Substitutions in a minibinder against the WbuC cupin domain

The surface that the binder covers is formed by a helix of the target together with a neighbouring strand and loops. The target is the cupin fold metalloprotein WbuC from Gammaproteobacteria, and the binder is a helical chain of 65 residues. All structures and binding effects described here come from computation, not from laboratory measurement.

Target sequence: MERYRTFGQNDWQTLQERAEASNRKRAHFNLHTSFDESIQKTLICLLYGTYIPPHYHRHKYQKELFVVLKGRVKVLFFDHVAKVTEVLYLGGEGQSCMVEISHNSIHTVVCLSELAHVMEIKEGPFLKDDCKEFLQWTISEQDQRAGDYVRWLEIASENQVYG

Starting binder sequence: MTKLERLSERAEQTKDRAEQKSLLAQLRKIHKEIGAKPPDGSPQGIADANMAFLAISILYQKLAQ

Modelled complex:
């Protein structure tokens, strides 16, 4: 490994190009070189319209720090029966730029601007058992309802349920 | 050895500006093609996306010198 690595405007543009080519409207680049690293860092480009299904992580060590470097995003939290319990806004003027999300917190992120640049930092190593957990009520990315659901998430408030 | 692996190794080693531009064009195409495919979430799929991204980043830095 070099003495240092830099990631700048060209790198974010590269990631944006992959996001634009993708039906998912987002793209990830892992700065860590293996799942064995103790600090796992991911660059994420989100485009408006991307749908990240609500999910959680079950192990105590699976805290994640979510940092907004450009753009505006909404973070929504849920109870186990799909009710929105809290909403946060990040990245805008006067708003927080990061959130730390604990294990067992059901959440998703919605892009509010044309695009957003986000960094995710997690404790490693990444283990086989560390995959995202989904709920039985979760609308999958491939579901025909996904587009309507993400538009609802954009405007949803605390104590609301989709449908 | 896959085409992506060969191009990525060349991206790391090349000092020739014409080769750097050619590799960049080819790797950007591959990188977009990876984005256009349905994601499989596999370790190899993630590794391929990372490899292409990193090779492109290296080439931009070389061409800026």
């Amino acid at each position: 490994m070099e003495r240092y690595r830099t990631f700048g405007q060209n790198d974010w543009q590269t990631l944006q190009e992959r996001a634009e080519a993708s039906n998912r409207k987002r793209a990830h680049f892992n700065l860590h070189t293996s799942f064995d690293e103790s600090i796992q860092k991911t660059l994420i480009c989100l485009l408006y319209g991307t749908y990240i299904p609500p999910h959680y992580h079950r192990h105590k060590y699976q805290k994640e720090l979510f940092v907004v470097l450009k753009g505006r995003v909404k973070v929504l939290f849920f109870d186990h029966v799909a009710k929105v319990t809290e909403v946060l806004y990040l990245g805008g003027e006067g708003q927080s730029c990061m959130v730390e999300i604990s294990h067992n917190s059901i959440h998703t992120v919605v892009c509010l601007s044309e695009l957003a640049h986000v960094m995710e930092i997690k404790e490693g190593p990444f283990l086989k058992d560390d995959c995202k957990e989904f709920l039985q009520w979760t609308i999958s990315e491939q579901d025909q309802r996904a587009g309507d659901y993400v538009r609802w998430l954009e405007i949803a408030s605390e104590n609301q349920v989709y449908g | 050895m896959t085409k992506l692996e060969r191009l990525s190794e060349r991206a790391e080693q090349t000092k020739d500006r014409a080769e750097q531009k050619s590799l960049l064009a080819q790797l950007r195409k591959i990188h977009k093609e990876i984005g256009a495919k349905p994601p499989d979430g596999s370790p190899q799929g993630i590794a391929d996306a990372n490899m292409a991204f990193l090779a492109i980043s290296i080439l931009y830095q070389k061409l800026a010198q």

The binder's second and third helices meet a target helix bearing N10, D11, T14, L15, E17 and R18, with the target's F7 and F29 alongside. Each mutant is made from the best design so far, the current lead, and compared with it. Substituted positions always belong to the binder.

1. The first substitution is H to N at position 31, in the second helix, where histidine rests against the target's T14 and R18 and hydrogen bonds to R18. Predicted affinity for the target increases relative to the starting design, and the mutant becomes the current lead. Asparagine keeps the R18 contacts and adds a hydrogen bond to the T14 backbone. Its compact amide, both donor and acceptor, probably fits here better than a ring. Elsewhere, the binder's A49 backbone gains a hydrogen bond to R18, while its N50 loses one to the target's N30 backbone.

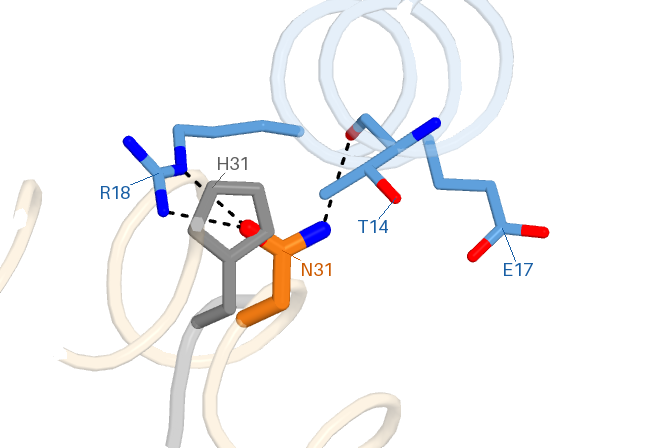
H to N at position 31 beside the target's T14, E17 and R18, with the old side chain gray, the new one orange and target residues blue. Dashes in these pictures mark polar contacts in a single prediction; some don't hold up in repeat predictions, and the text doesn't count them.

2. In the third helix, N to Q at position 50 replaces a residue that lies against the target's F29. The change makes for a better binder in the prediction and is carried forward. Glutamine touches both F29 and N30 of the target and restores the hydrogen bond to the N30 backbone. The extra methylene presumably brings the amide within easier reach of the strand.

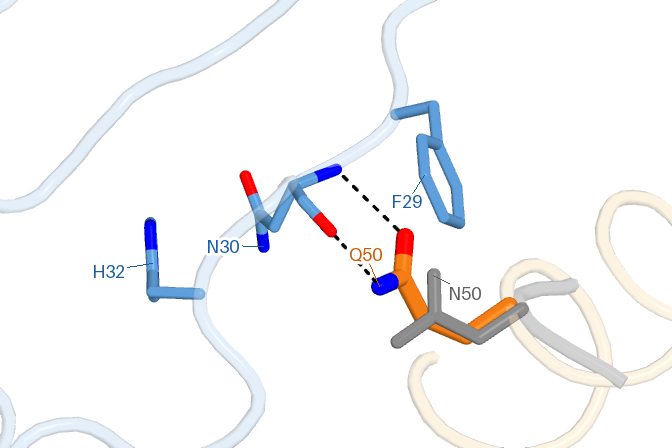
N to Q at position 50, with the target's F29, N30 and H32.

3. N to E at position 31 replaces the amide that bonds to the target's T14 backbone and R18. Put simply, this binder is expected to stick far less tightly, and the current lead stays. No reliable bound arrangement emerges. Although glutamate might seem a natural partner for arginine, it is longer than asparagine and cannot donate a hydrogen bond to a backbone carbonyl, which may explain the loss.

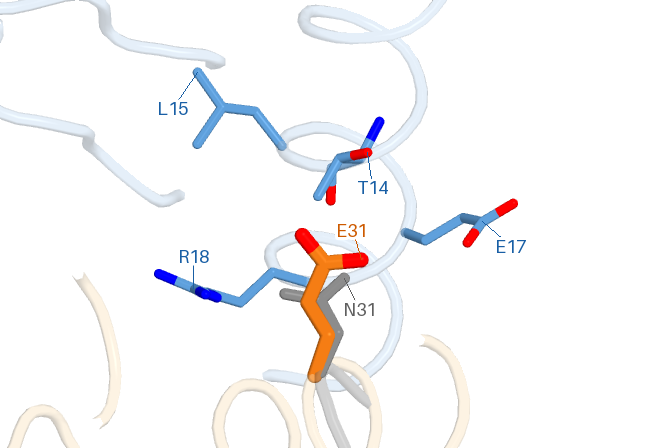
N to E at position 31, laid onto the earlier design's pose, with the target's T14, L15, E17 and R18.

4. S to R at position 57, in the third helix, replaces a serine that hydrogen bonds to the target's D11. Predicted affinity is roughly maintained, so the substitution is not adopted. Arginine forms a salt bridge with D11, bonds to the target's T6 backbone and lies against F7, but the binder's F53 loses contact with F7. That loss, or the cost of ordering a long side chain, may offset the gains.

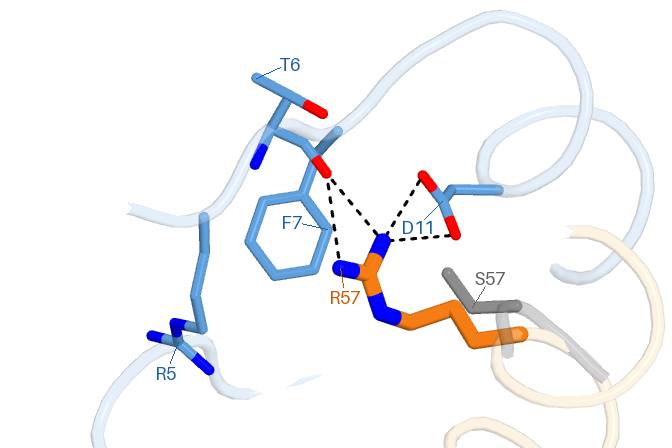
S to R at position 57, with the target's R5, T6, F7 and D11.

5. This mutant combines K to A at position 37, P to K at position 39, I to E at position 46 and S to R at position 57. The loop residue P39 touches the target's R24 and S57 bonds to its D11, while K37 and I46 have no lasting contact. Together the substitutions make for a better predicted binder, and all enter the current lead. E46 meets the target's H28, R57 engages T6, F7 and D11 as before, and A37 and K39 make no stable contact. The binder's A36 and D40 now reach the target's A21 and S22, respectively, suggesting that the loop has resettled. No single substitution can be credited, and R57 alone made little difference.

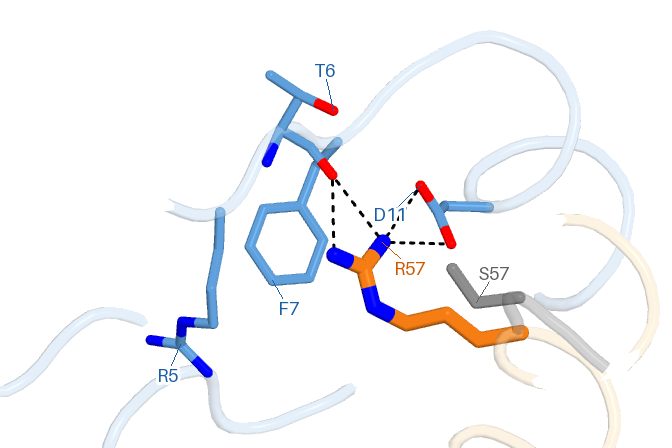
S to R at position 57 in the combined mutant, with the target's R5, T6, F7 and D11.

6. G to V at position 35 adds a side chain late in the second helix, where glycine only grazes the target's R18, A21, S22 and N23. The mutant is predicted to stick much less tightly and is set aside. Valine presses against R18, A21 and S22, while the contacts made by the binder's A36 and D40 disappear. The branched side chain probably wedges apart surfaces that glycine allows to approach.

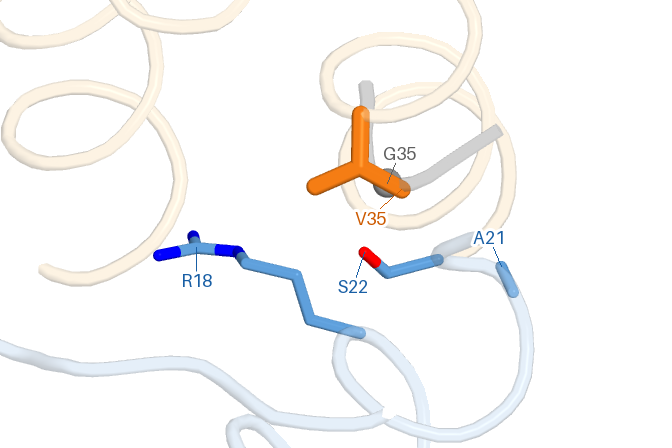
G to V at position 35, with the target's R18, A21 and S22.

7. E to R at position 46 reverses the charge of a third-helix residue resting against the target's H28. With the current lead as reference, computed affinity is about the same, and E46 stays. Arginine finds no lasting partner, so neither the negative charge nor the H28 contact appears essential.

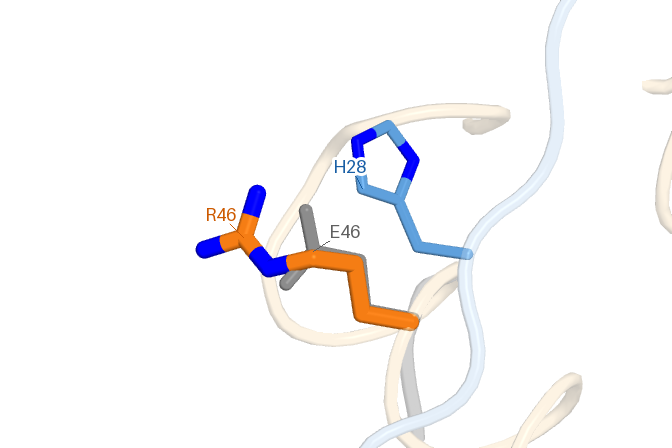
E to R at position 46, with the target's H28.

8. I to D at position 34, in the second helix, replaces a residue that just brushes the target's R18. The result is an essentially unchanged binder in the prediction, and it is not kept. Aspartate also only brushes R18. The binder's D40 gains a salt bridge to that arginine while the A49 backbone loses its bond to it, so the changes may cancel.

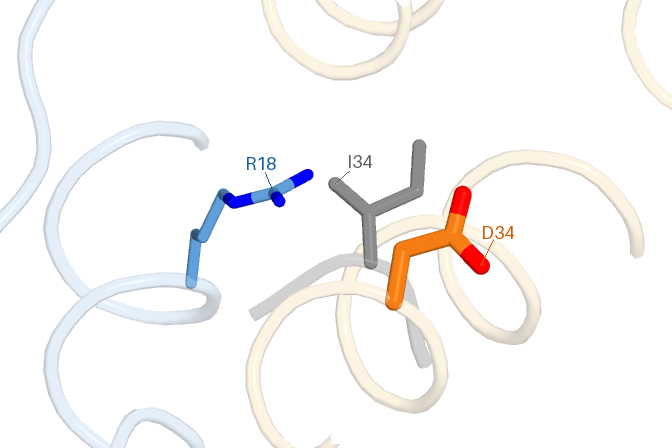
I to D at position 34, with the target's R18.

9. The next substitutions are K to E at position 3, A to K at position 25, P to D at position 38 and D to T at position 40. Among the old residues only D40, in the loop, has a steady contact, a hydrogen bond to the target's S22. The mutant is expected to stick about as tightly as before, and the current lead stays. D38 forms a salt bridge with the target's R24, T40 trades S22 for Q142, and E3 and K25 remain unengaged. The loop seems able to exchange partners with little net effect.

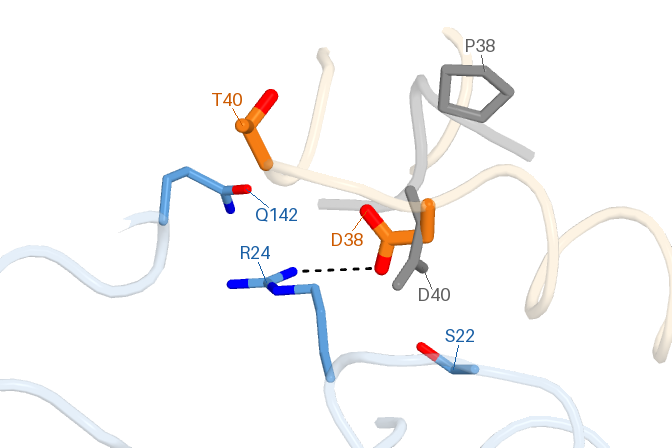
D to T at position 40 and P to D at position 38, with the old binder laid onto the new pose and the target's S22, R24 and Q142.

10. Y to N at position 60 removes a ring that lies against the target's N10, late in the third helix. Predicted affinity is largely maintained, and the substitution is not adopted. Asparagine still touches N10, suggesting that this peripheral contact does not need an aromatic group.

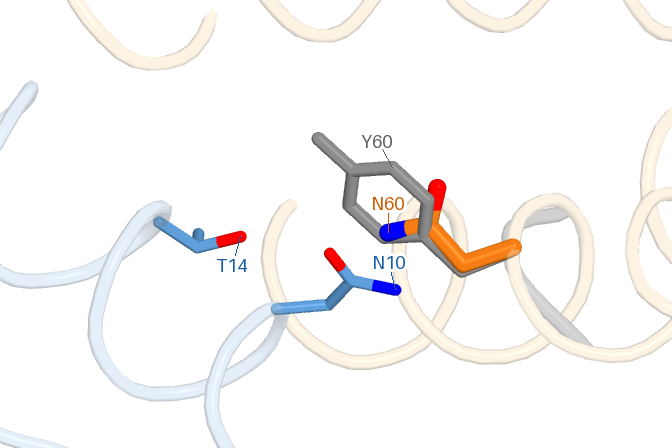
Y to N at position 60, with the target's N10 and T14.

11. R to Y at position 28, in the second helix, replaces an arginine that forms a salt bridge with the target's E17. This makes for a worse predicted binder, and R28 stays. Tyrosine lies against the target's T14 and E17 and hydrogen bonds to both the side chain and backbone of T14, while the binder's K32 takes over the salt bridge. These contacts apparently do not repay the loss of arginine's charge pairing.

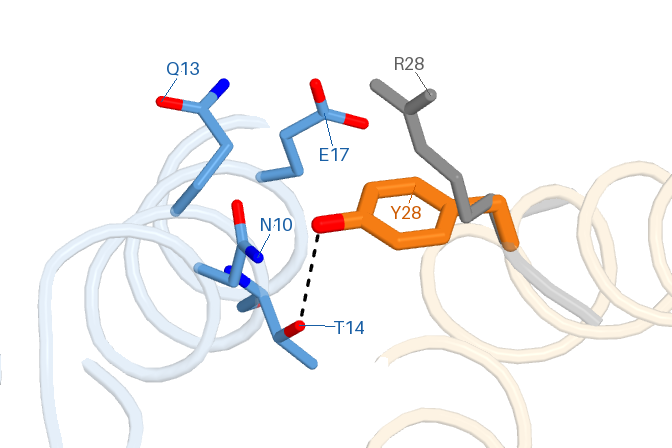
R to Y at position 28, with the target's N10, Q13, T14 and E17.

12. Q to Y at position 50 replaces the glutamine that touches the target's F29 and N30 and bonds to the N30 backbone. The mutant is modelled as sticking less tightly and is set aside. Tyrosine retains only F29. As with asparagine in mutant 2, the weaker prediction accompanies a missing backbone bond, so a well-placed amide probably matters more than bulk.

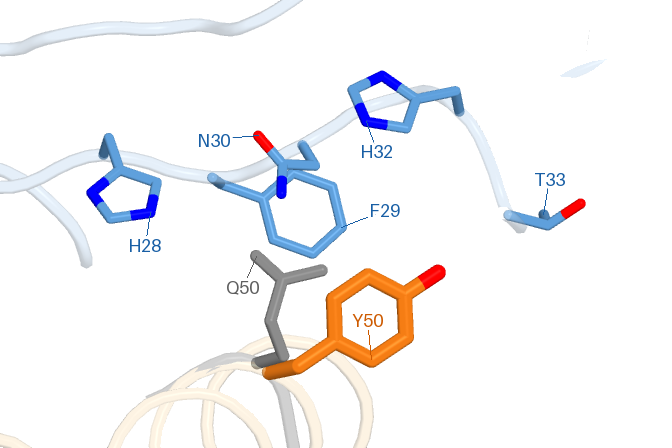
Q to Y at position 50, with the target's H28, F29, N30, H32 and T33.

13. This mutant combines G to A at position 35, E to Q at position 46, Q to N at position 50 and Y to R at position 60. The old residues lie, respectively, near the target's R18 and A21 to N23, against H28, against F29 and N30, and against N10. Predicted affinity decreases sharply, and none is kept. Q46 gains hydrogen bonds to H28, and R60 to T14 and the N10 backbone, but A35 presses into the space valine occupied and N50 loses N30. Mutants 6 and 2 make the latter changes plausible causes, though neither is isolated here.

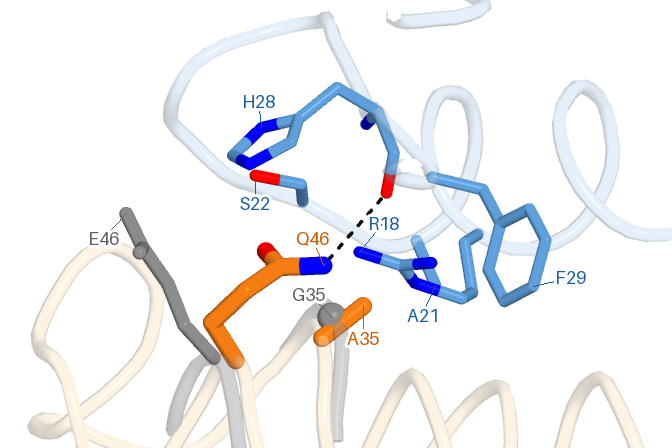
G to A at position 35 and E to Q at position 46, with the target's R18, A21, S22, H28 and F29.

14. Next come N to S at position 31, I to V at position 34, A to P at position 49 and R to N at position 57. N31, I34 and A49 all adjoin the target's R18, N31 also bonds to T14, and R57 engages T6, F7 and D11. The set makes for a far worse binder in the prediction and is discarded. No dependable pose is found. Proline may distort the third helix and serine may be too short to replace asparagine, but the effects cannot be separated.

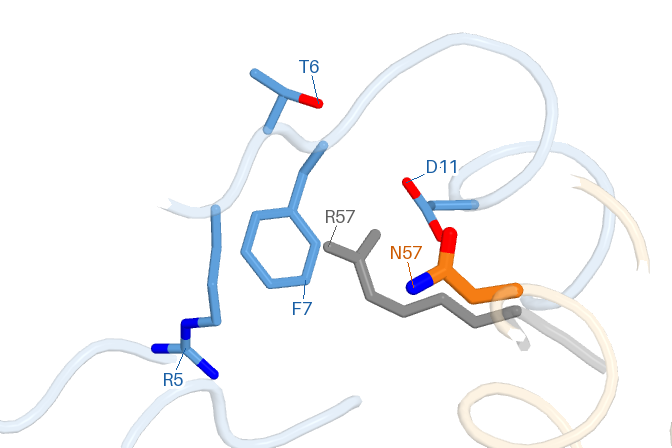
R to N at position 57, laid onto the earlier design's pose, with the target's R5, T6, F7 and D11.

15. R to Y at position 57 replaces the arginine that pairs with the target's D11 and contacts T6 and F7. The binder is expected to stick much as before, and R57 stays. Tyrosine keeps the T6 backbone bond and lies against T6, F7 and D11. Since serine also performs comparably, the salt bridge appears dispensable.

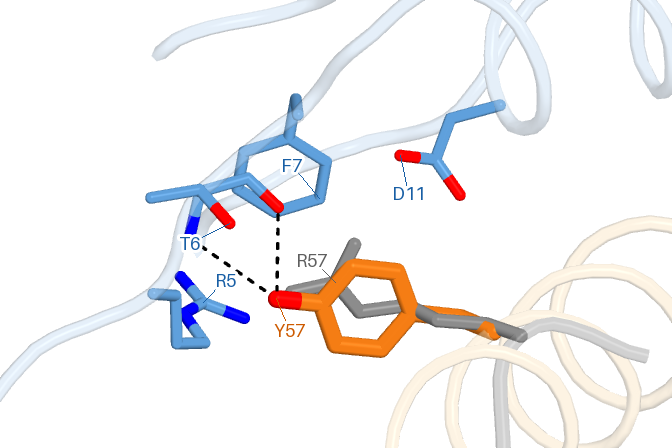
R to Y at position 57, with the target's R5, T6, F7 and D11.

16. This mutant carries G to A at position 35, E to L at position 46, L to V at position 54 and R to K at position 57. G35 skims the target around A21, E46 touches H28, L54 touches F29, and R57 engages T6, F7 and D11. Computed affinity decreases, and the current lead stays. L46, V54 and K57 keep their predecessors' partners, whereas A35 presses against R18, A21 and S22, and the binder's A36 again loses A21. Crowding at position 35 is a likely contributor, though it is not tested alone.

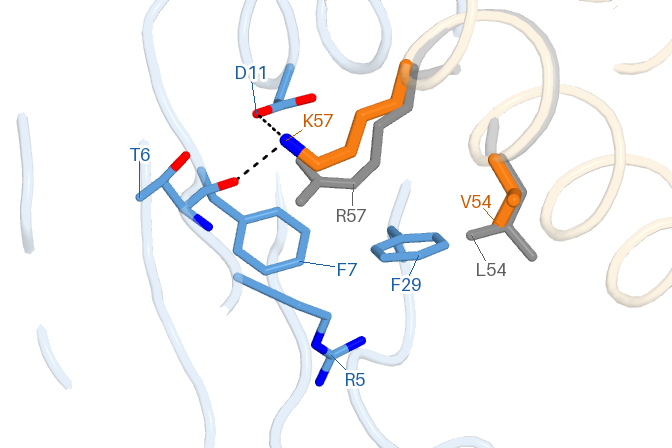
R to K at position 57 and L to V at position 54, with the target's R5, T6, F7, D11 and F29.

17. Here the substitutions are R to L at position 28, K to S at position 32, F to Y at position 53 and R to A at position 57. R28 and K32 meet the target's E17, F53 nestles among D11, T14, L15 and F29, and R57 engages T6, F7 and D11. The prediction is a much worse binder, which is not kept. Its placement on the target is uncertain. Removing both positive charges beside E17 or putting a hydroxyl into a largely nonpolar site could each contribute.

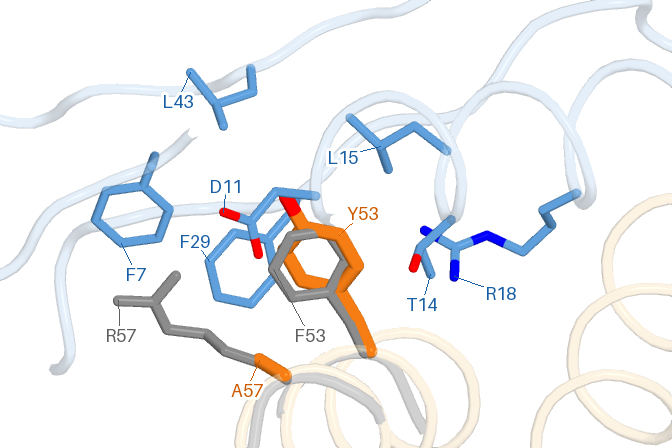
F to Y at position 53 and R to A at position 57, laid onto the earlier design's pose, with the target's F7, D11, T14, L15, R18, F29 and L43.

18. N to L at position 31 puts a nonpolar group of similar shape in place of the amide bonded to the target's T14 and R18. This binder is predicted to stick far less tightly, and N31 stays. Leucine touches R18 but makes neither hydrogen bond. New salt bridges to R18 from the binder's D40 and E46 do not compensate, suggesting that the site needs polar groups as well as a compact shape.

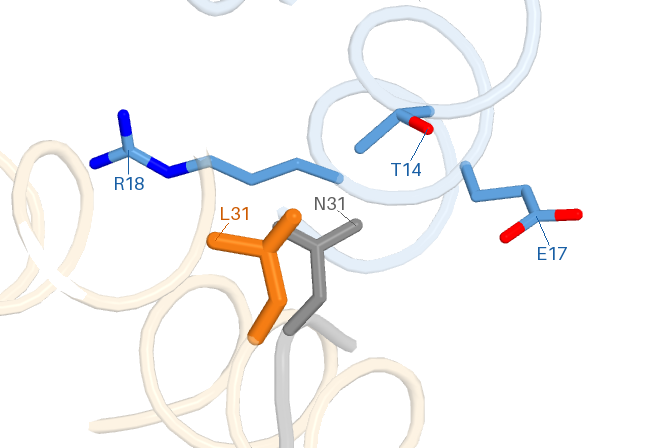
N to L at position 31, with the target's T14, E17 and R18.

19. N to R at position 31 replaces the same amide, between the target's T14 and R18, with a long cation. Predicted affinity decreases greatly, and the current lead stays. No trustworthy pose results. Repulsion from R18 is possible, but glutamate also fares badly, so excess length or poor accommodation of either charge is the more general inference.

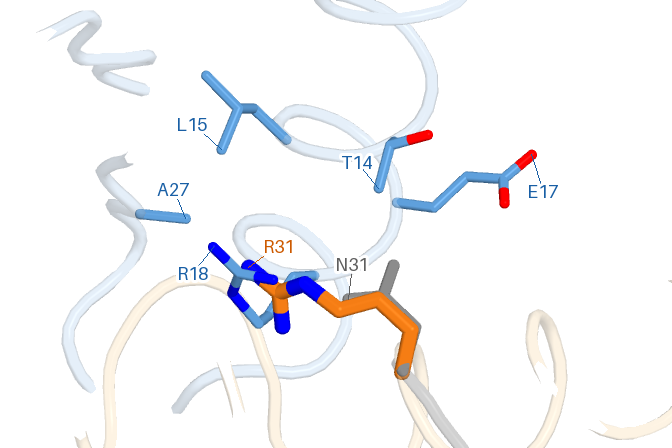
N to R at position 31, laid onto the earlier design's pose, with the target's T14, L15, E17, R18 and A27.

The best design overall is mutant 5, which carries N31, A37, K39, E46, Q50 and R57. It is predicted to bind far better than the starting design, and its interface is modelled with confidence.

Final binder sequence: MTKLERLSERAEQTKDRAEQKSLLAQLRKINKEIGAAPKDGSPQGEADAQMAFLAIRILYQKLAQ

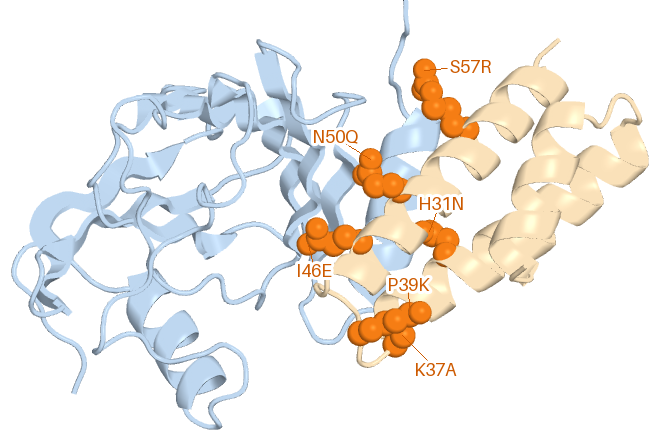
The final complex, with the target pale blue, the binder pale orange and side chains that differ from the start shown as orange spheres.

Against this target, the predictions favor well-placed neutral amides: asparagine at binder position 31, bonding to the target's T14 backbone and R18, and glutamine at position 50, reaching its N30 backbone. They also favor arginine at position 28 opposite the target's E17, and glycine at position 35, where the chains come close. The binder's F53 and L54 supply nonpolar contact around the target's F29, although neither is varied alone. Positions 34, 46, 57 and 60 tolerate quite different side chains. The predictions disfavor charged or purely nonpolar residues at position 31, added bulk at position 35, and tyrosine at positions 28 and 50, even when such substitutions create new contacts.